# Side-chain recognition between a nanobody and a Deinococcus helix-turn-helix protein

Target, a helix-turn-helix domain-containing protein from Deinococcus: MKTFRPAPEDAPVMLRPSQIVKRYSLPRDRVYRAISSGELPAYDAGSPARPAFLIREAHVEAWLESLRVAPTAPRGNK

Starting nanobody, numbered sequentially along the chain: DVQLVESGGGLVQPGGSLRLSCAASGDILSFAQMGWYRQAPGKQRELVATITGIGRTYYADSVKGRFTISRDNAKNTVYLQMNSLRPEDTAVYYCNAALPGDDDGGEDYWGQGTLVTVSS

No binder described here was made or tested; all structures and effects on binding were computed.

## The charged contacts and the CDR1 patch

Arg56Ser with Glu107Asp was predicted to destabilize the complex greatly. In the starting binder, Arg56 of CDR2 formed a salt bridge with target Asp44, and the backbone of Glu107 in CDR3 hydrogen-bonded to target Arg50. Serine cannot supply that salt bridge, a plausible cost, but the variant could not be placed reliably and neither replacement was tried alone.

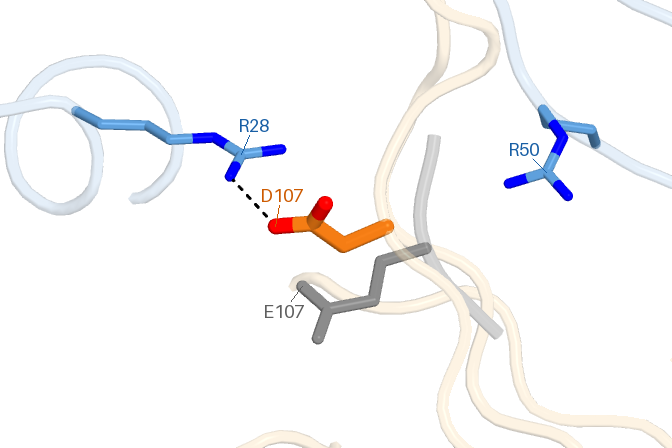
Glu107Asp beside target Arg28 and Arg50, with the old side chain gray, the new one orange and target residues blue. Each close-up shows one of several predicted models, with close polar atoms joined by dashes; the description keeps to bonds found in a majority of the models.

Phe31Met, Thr50Ile and Asp102Gly together made the nanobody bind far worse in the prediction, with no dependable binding geometry. Binder Phe31 had rested on target Tyr32, while binder Thr50 and Asp102 had hydrogen-bonded to target Pro48 and Ser18, respectively. Removing both polar side chains may have contributed.

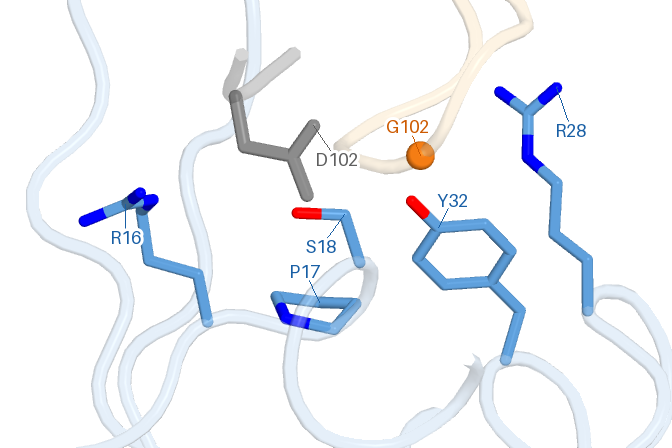
Asp102Gly, with the variant laid onto the earlier design's pose, near target Arg16, Ser18 and Arg28.

Carrying Phe31Ile alone, the modelled complex appeared more stable. Phenylalanine at this CDR1 position had touched only target Tyr32, whereas isoleucine also reached Ser36 and Phe53. The compact, branched side chain probably fitted this largely nonpolar patch more closely. This variant became the parent sequence, the best design so far and the basis for further replacements.

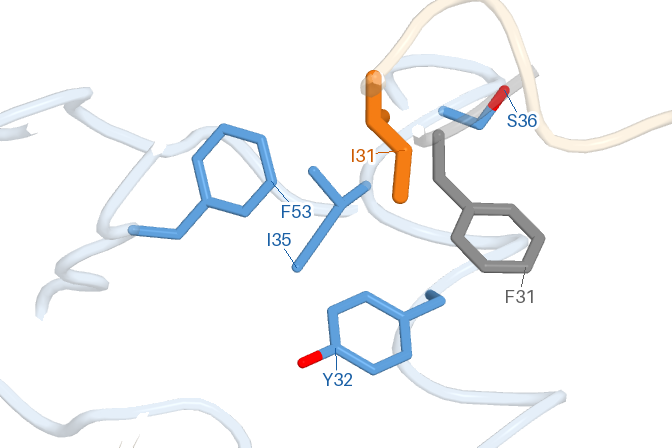
Phe31Ile among target Tyr32, Ile35, Ser36 and Phe53.

Ile31Phe combined with Tyr58Asn gave a large loss in predicted affinity, and the binder's position became uncertain. The variant undid the preceding replacement and removed a CDR2 ring that had lain against target Pro48. Aromatic rings pack well on proline, so both changes could have mattered.

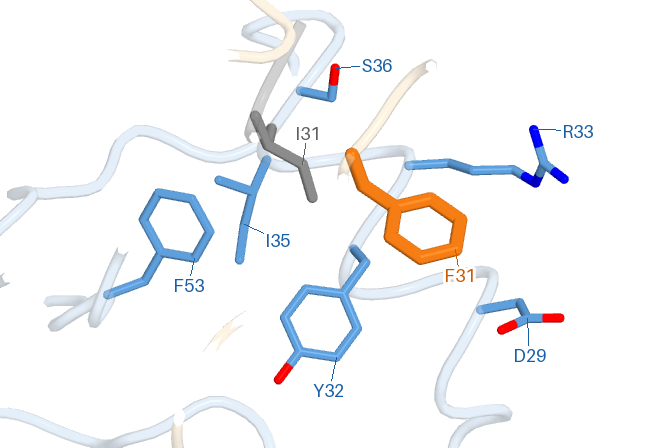
Ile31Phe near target Tyr32, Ser36 and Phe53.

## CDR3 and the target's arginines

For Leu99Met with Asp102Leu, the computed verdict was strongly destabilizing, again without a trustworthy placement. Binder Leu99 had bonded to target Arg50 through its backbone, which methionine could in principle preserve. Binder Asp102 had lain against target Arg16 and hydrogen-bonded to Ser18, a polar setting that leucine probably suited poorly.

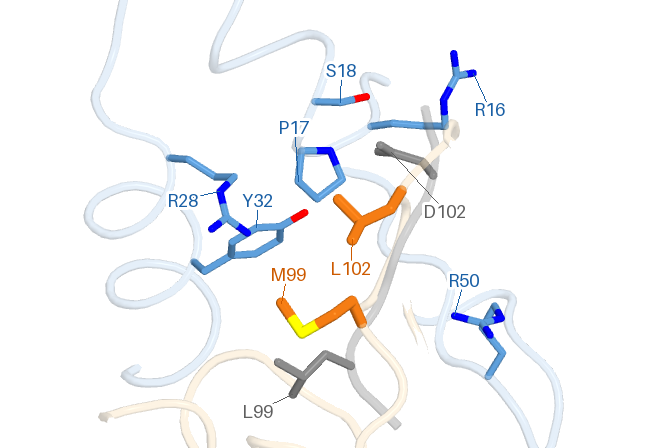
Asp102Leu and Leu99Met with target Arg16, Ser18 and Arg50.

Ala32Trp, Ala98Leu and Gly106Leu together were predicted to stabilize the complex greatly. Binder Ala32 had made no lasting contact, but tryptophan packed against target Pro17, Tyr32, Ile35, Ser36 and Phe53 and hydrogen-bonded to the Tyr32 backbone. In CDR3, Leu98 kept alanine's contact with target Arg50. Where Gly106 had only grazed that arginine, Leu106 made a backbone hydrogen bond to it and covered both it and Pro51.

The binder also shifted: its Ile31 left target Tyr32, and its Asp102 gained a salt bridge with target Arg28. The larger side chains probably buried more nonpolar surface, including the hydrocarbon stem of target Arg50, although their separate shares were unresolved. All three were carried forward.

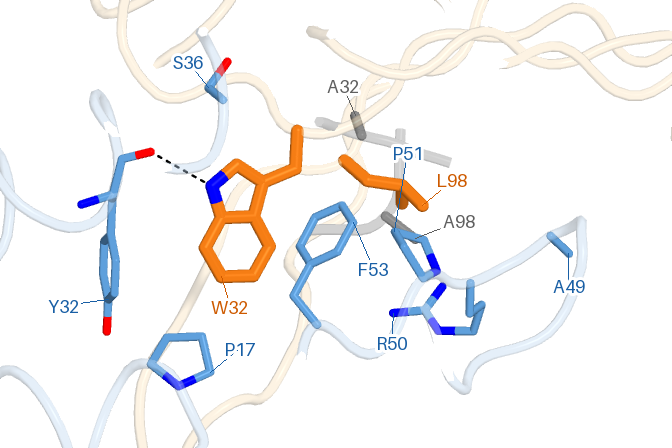
Ala32Trp and Ala98Leu with target Pro17, Tyr32, Arg50, Pro51 and Phe53.

Pro100Ser made the predicted binding far worse. Like proline, serine at this CDR3 position packed on target Tyr32, and it added a hydrogen bond there and a backbone bond to target Arg28. However, binder Trp32 lost its hydrogen bond and its contact with target Ser36, and binder Asp104 left target Arg16. Proline's rigid ring may have held the loop in a shape that supported these other contacts.

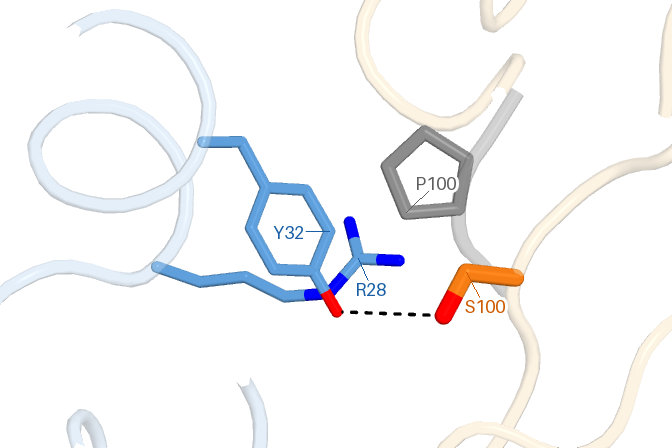
Pro100Ser beside target Arg28 and Tyr32.

## The helix around target Tyr32

With Trp32Leu, the computed complex appeared about as stable as that of the parent sequence, which was retained. Leucine kept only the packing on target Tyr32 and Phe53, and the salt bridge from binder Asp102 to target Arg28 disappeared. A new backbone bond from binder Asp103 to target Tyr32 may have compensated, but the contacts did not fully explain the tolerance.

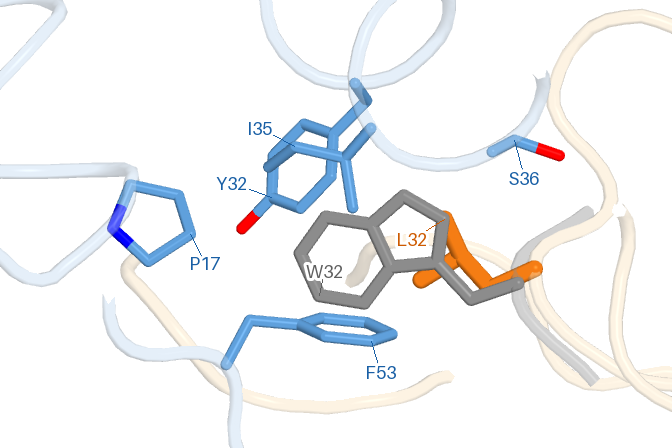
Trp32Leu among target Pro17, Tyr32, Ile35, Ser36 and Phe53.

Leu29Arg with Gly101Leu brought a gain in predicted affinity. In CDR1, Arg29 lay against target Arg33 as leucine had, but now brought like charges together, which is hard to read as an advantage. In CDR3, Gly101 had scarcely reached target Tyr32, whereas Leu101 hydrogen-bonded to it through the backbone, and neighboring Asp102 gained packing on target Arg28. Replacing flexible glycine may have steadied the loop, though neither change was isolated. The pair entered the parent sequence.

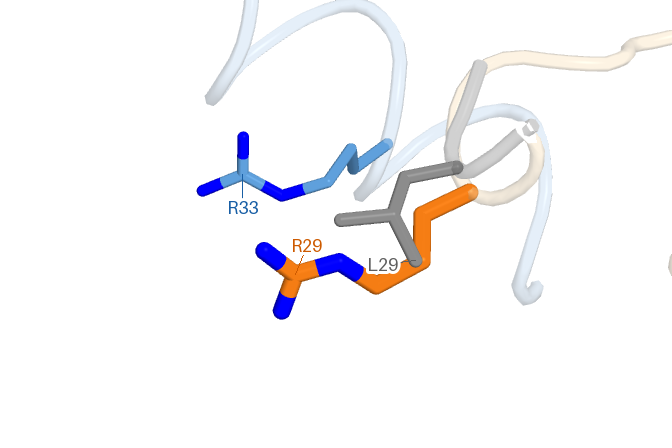
Leu29Arg beside target Arg33.

Ile31Phe, now on its own, was judged essentially neutral for predicted binding and was not adopted. Either residue made the same backbone hydrogen bond to target Ser36. Binder Asp27 gained a salt bridge with target Arg33, while binder Asp102 lost its packing on target Arg28. Isoleucine's earlier advantage had apparently faded once binder Trp32 occupied the nonpolar patch.

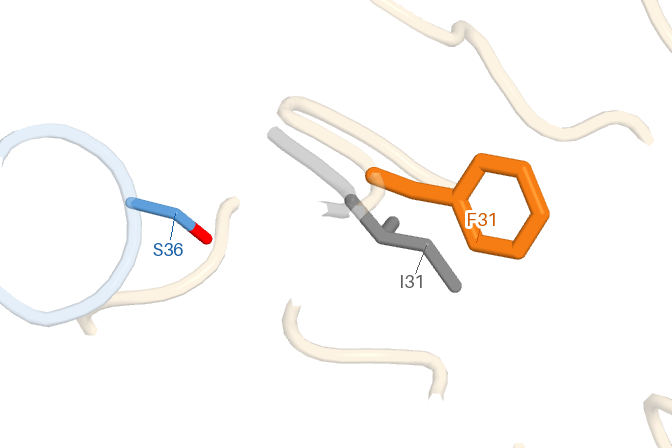
Ile31Phe beside target Ser36.

Ser30Asp was predicted to destabilize the complex. This CDR1 serine had only brushed target Asp29, Tyr32, Arg33 and Ser36. Aspartate placed a negative charge near target Asp29, and the bond from binder Ile31 to target Ser36 was lost, suggesting that repulsion displaced the loop.

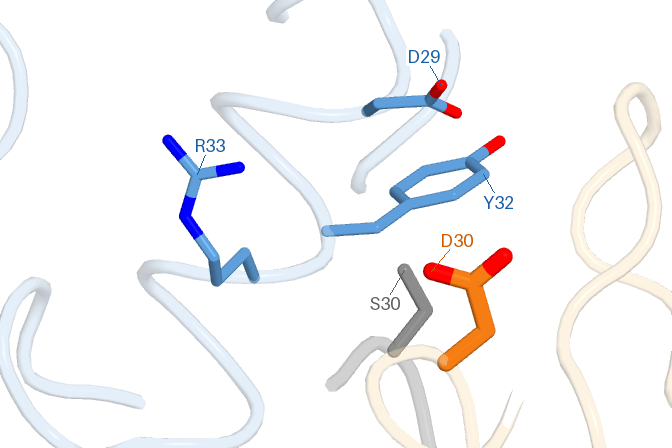
Ser30Asp near target Asp29, Tyr32 and Arg33.

Trp32Gln, Leu98Met and Asp102Phe together made the nanobody a far poorer binder in the model. Glutamine kept the hydrogen bond to target Tyr32 but no longer covered Pro17, Ile35 or Ser36. Methionine held target Arg50 but lost Pro51, and phenylalanine gave up the salt bridge with target Arg28. Thinner packing and the missing charge pair probably both contributed.

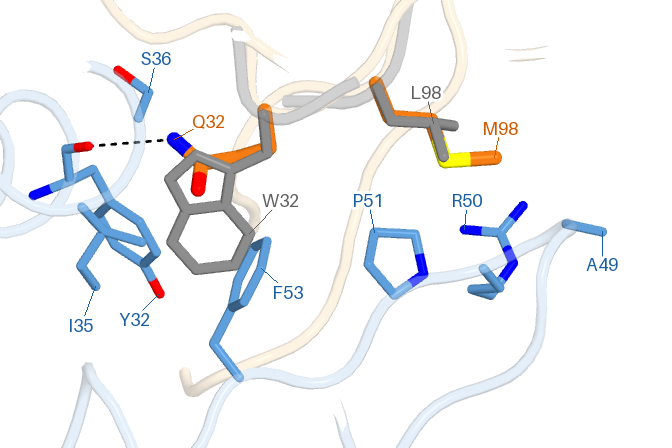
Trp32Gln and Leu98Met with target Tyr32, Ile35, Arg50, Pro51 and Phe53.

## The target loop from Pro48 to Pro51

Carrying Arg29Leu and Leu106Gly, the predicted complex appeared far less stable. Binder residue 29 moved from target Arg33 to Asp29, and binder Ile31 and Trp32 lost their hydrogen bonds. Gly106 kept the backbone bond to target Arg50 but not the packing on Arg50 and Pro51. That bond, together with relief of the like-charge contact, was apparently insufficient to offset the losses.

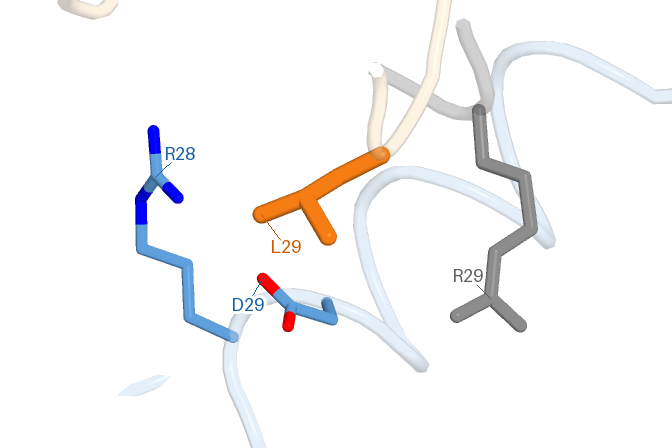
Arg29Leu near target Arg28 and Asp29, with the old binder laid onto the new pose.

Thr50Asp with Tyr58Gly produced a large loss in computed affinity and no credible bound arrangement. Binder Thr50 had by then only skimmed target Pro48, while binder Tyr58 packed against it. Stripping away the ring and introducing a charge beside this nonpolar residue could each have been costly.

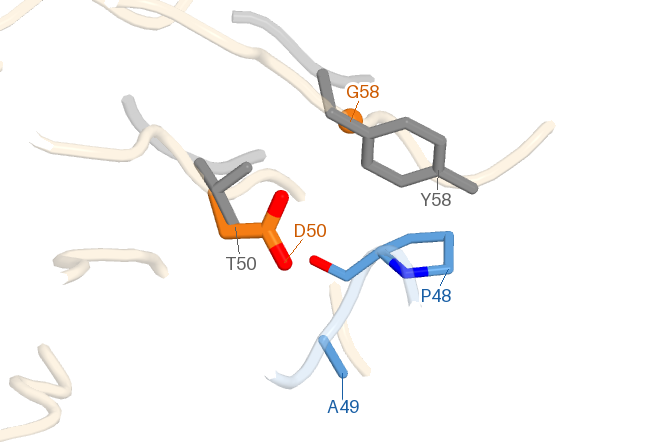
Thr50Asp and Tyr58Gly beside target Pro48 and Ala49.

The prediction for Arg29Ser with Leu98Ala was strongly destabilizing. Binder Ser29 still touched target Arg33, without the like charge, but Ala98 made none of leucine's steady contacts with target Arg50 and Pro51. Lost packing offered the simpler explanation, although a contribution from binder Arg29 could not be excluded.

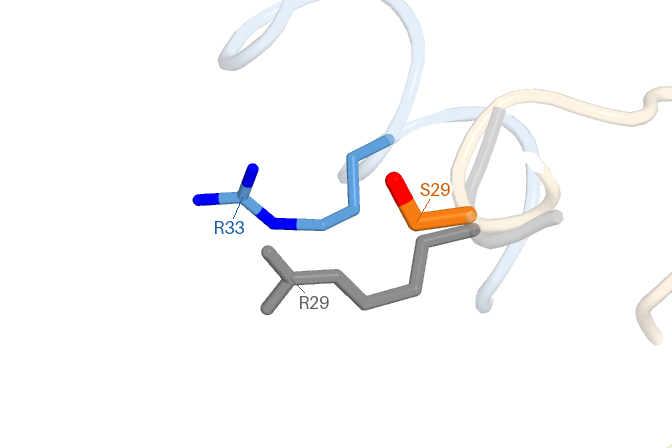
Arg29Ser beside target Arg33.

## The surface from target Arg16 to Tyr32

Gly53Asn, Asp102Glu and Asp104Gly were together predicted to destabilize the complex severely, leaving its geometry unresolved. Gly53 of CDR2 had lightly touched target Ser36. Binder Asp102 had paired with target Arg28, and Asp104 had formed a salt bridge with target Arg16 and hydrogen bonds with the side chain and backbone of Ser18. Glutamate preserved the charge at 102, but glycine removed the carboxylate at 104, a likely source of harm.

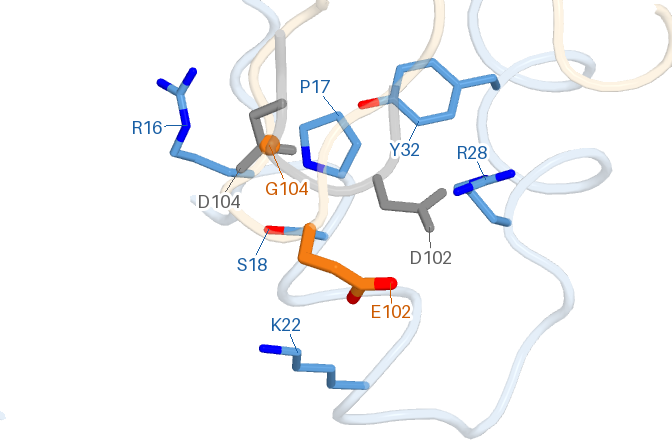
Asp104Gly and Asp102Glu with target Arg16, Ser18 and Arg28.

Pro100Met made the modelled binding far worse. Methionine retained the packing on target Tyr32 and added a backbone bond to Arg28. Binder Arg29 even exchanged its like-charge neighbor for a salt bridge with target Asp29, although binder Ile31 lost its bond to target Ser36. With both a polar and a nonpolar substitute faring badly, proline's restraint of the backbone seemed the likeliest explanation.

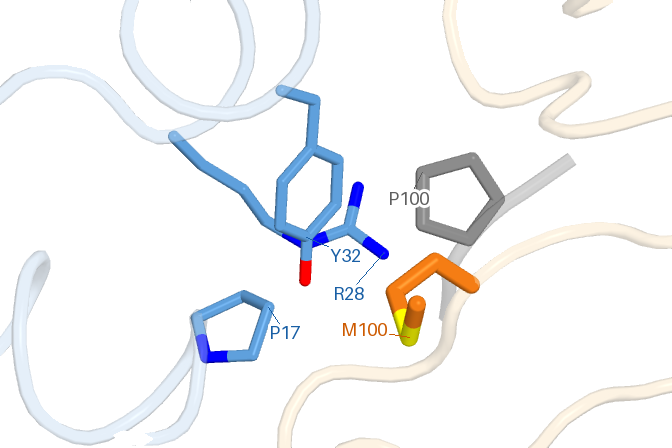
Pro100Met near target Pro17, Arg28 and Tyr32.

With Trp32Leu in this later parent sequence, the computed complex appeared less stable. Leucine again reached only target Tyr32 and Phe53. This time binder Ile31 lost its bond to target Ser36 and binder Leu98 left target Arg50, despite a new backbone bond from binder Ile54 to target Ser36. The value of tryptophan's broad ring thus seemed to depend on the surrounding sequence.

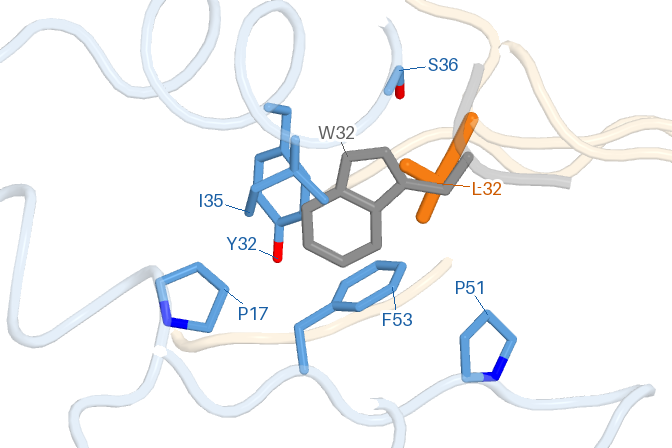
Trp32Leu with target Pro17, Tyr32, Ile35, Ser36 and Phe53.

Leu101Phe with Asp104Glu gave a large loss in predicted affinity. Phe101 lacked leucine's backbone bond to target Tyr32. Glu104 was just in reach of target Arg16 and made neither the salt bridge nor the bonds to Ser18. Charge alone appeared insufficient, perhaps because the longer side chain misplaced its carboxylate, though the bulkier residue at 101 could also have moved the loop.

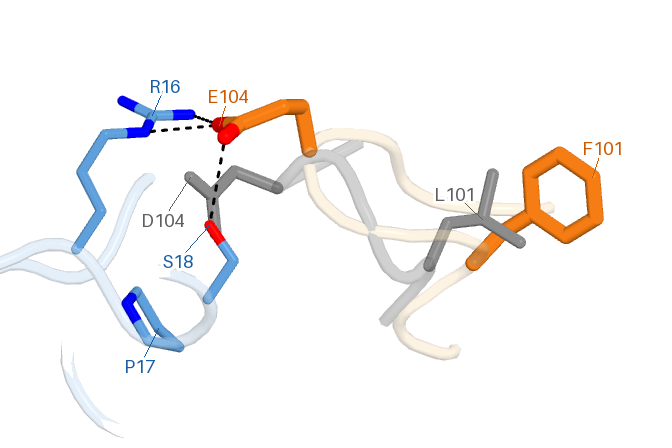
Asp104Glu and Leu101Phe with target Arg16, Pro17 and Ser18.

## What the target asks of a binder

The best design carried Leu29Arg, Phe31Ile, Ala32Trp, Ala98Leu, Gly101Leu and Gly106Leu. It was predicted to bind far better than the starting nanobody, through a confidently modelled interface.

Its sequence: DVQLVESGGGLVQPGGSLRLSCAASGDIRSIWQMGWYRQAPGKQRELVATITGIGRTYYADSVKGRFTISRDNAKNTVYLQMNSLRPEDTAVYYCNALLPLDDDGLEDYWGQGTLVTVSS

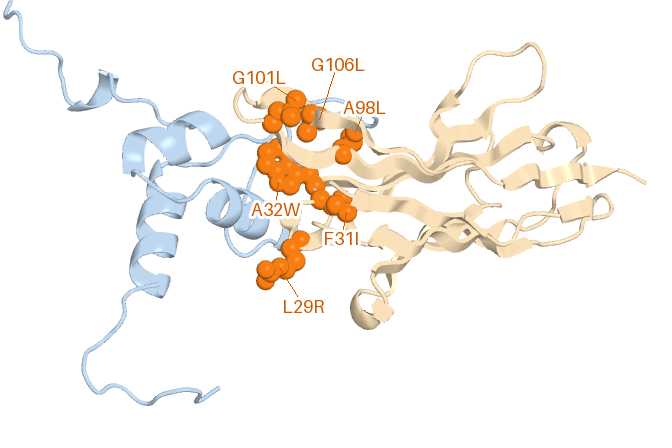
The final complex, with the target pale blue, the binder pale orange and side chains that differ from the start as orange spheres.

The predictions favored nonpolar bulk at two sites. Binder Trp32 covered the patch around target Tyr32 and Phe53, and leucines at binder positions 98 and 106 covered target Arg50 and Pro51. Nearby, binder Tyr58 and framework Leu47 lay against target Pro48, while binder Gln33 hydrogen-bonded to the backbone of that loop.

The favored designs also kept complementary charges: binder Asp104 with target Arg16 and Ser18, Asp102 with target Arg28, Asp108 with target Arg50, and Arg56 with target Asp44. Binder Pro100 was preferred over both substitutes tried, and Leu101 supplied a backbone bond to target Tyr32. Binder position 31 came to accept isoleucine or phenylalanine, while the separate value of Arg29 remained uncertain.

Single replacements argued against exchanging binder Pro100, placing a negative charge at binder position 30, or shrinking Trp32 in the final sequence. Combined replacements argued, less decisively, against trimming binder Tyr58, Leu98 or Leu106, removing Arg56, or altering Asp102 and Asp104, even to glutamate.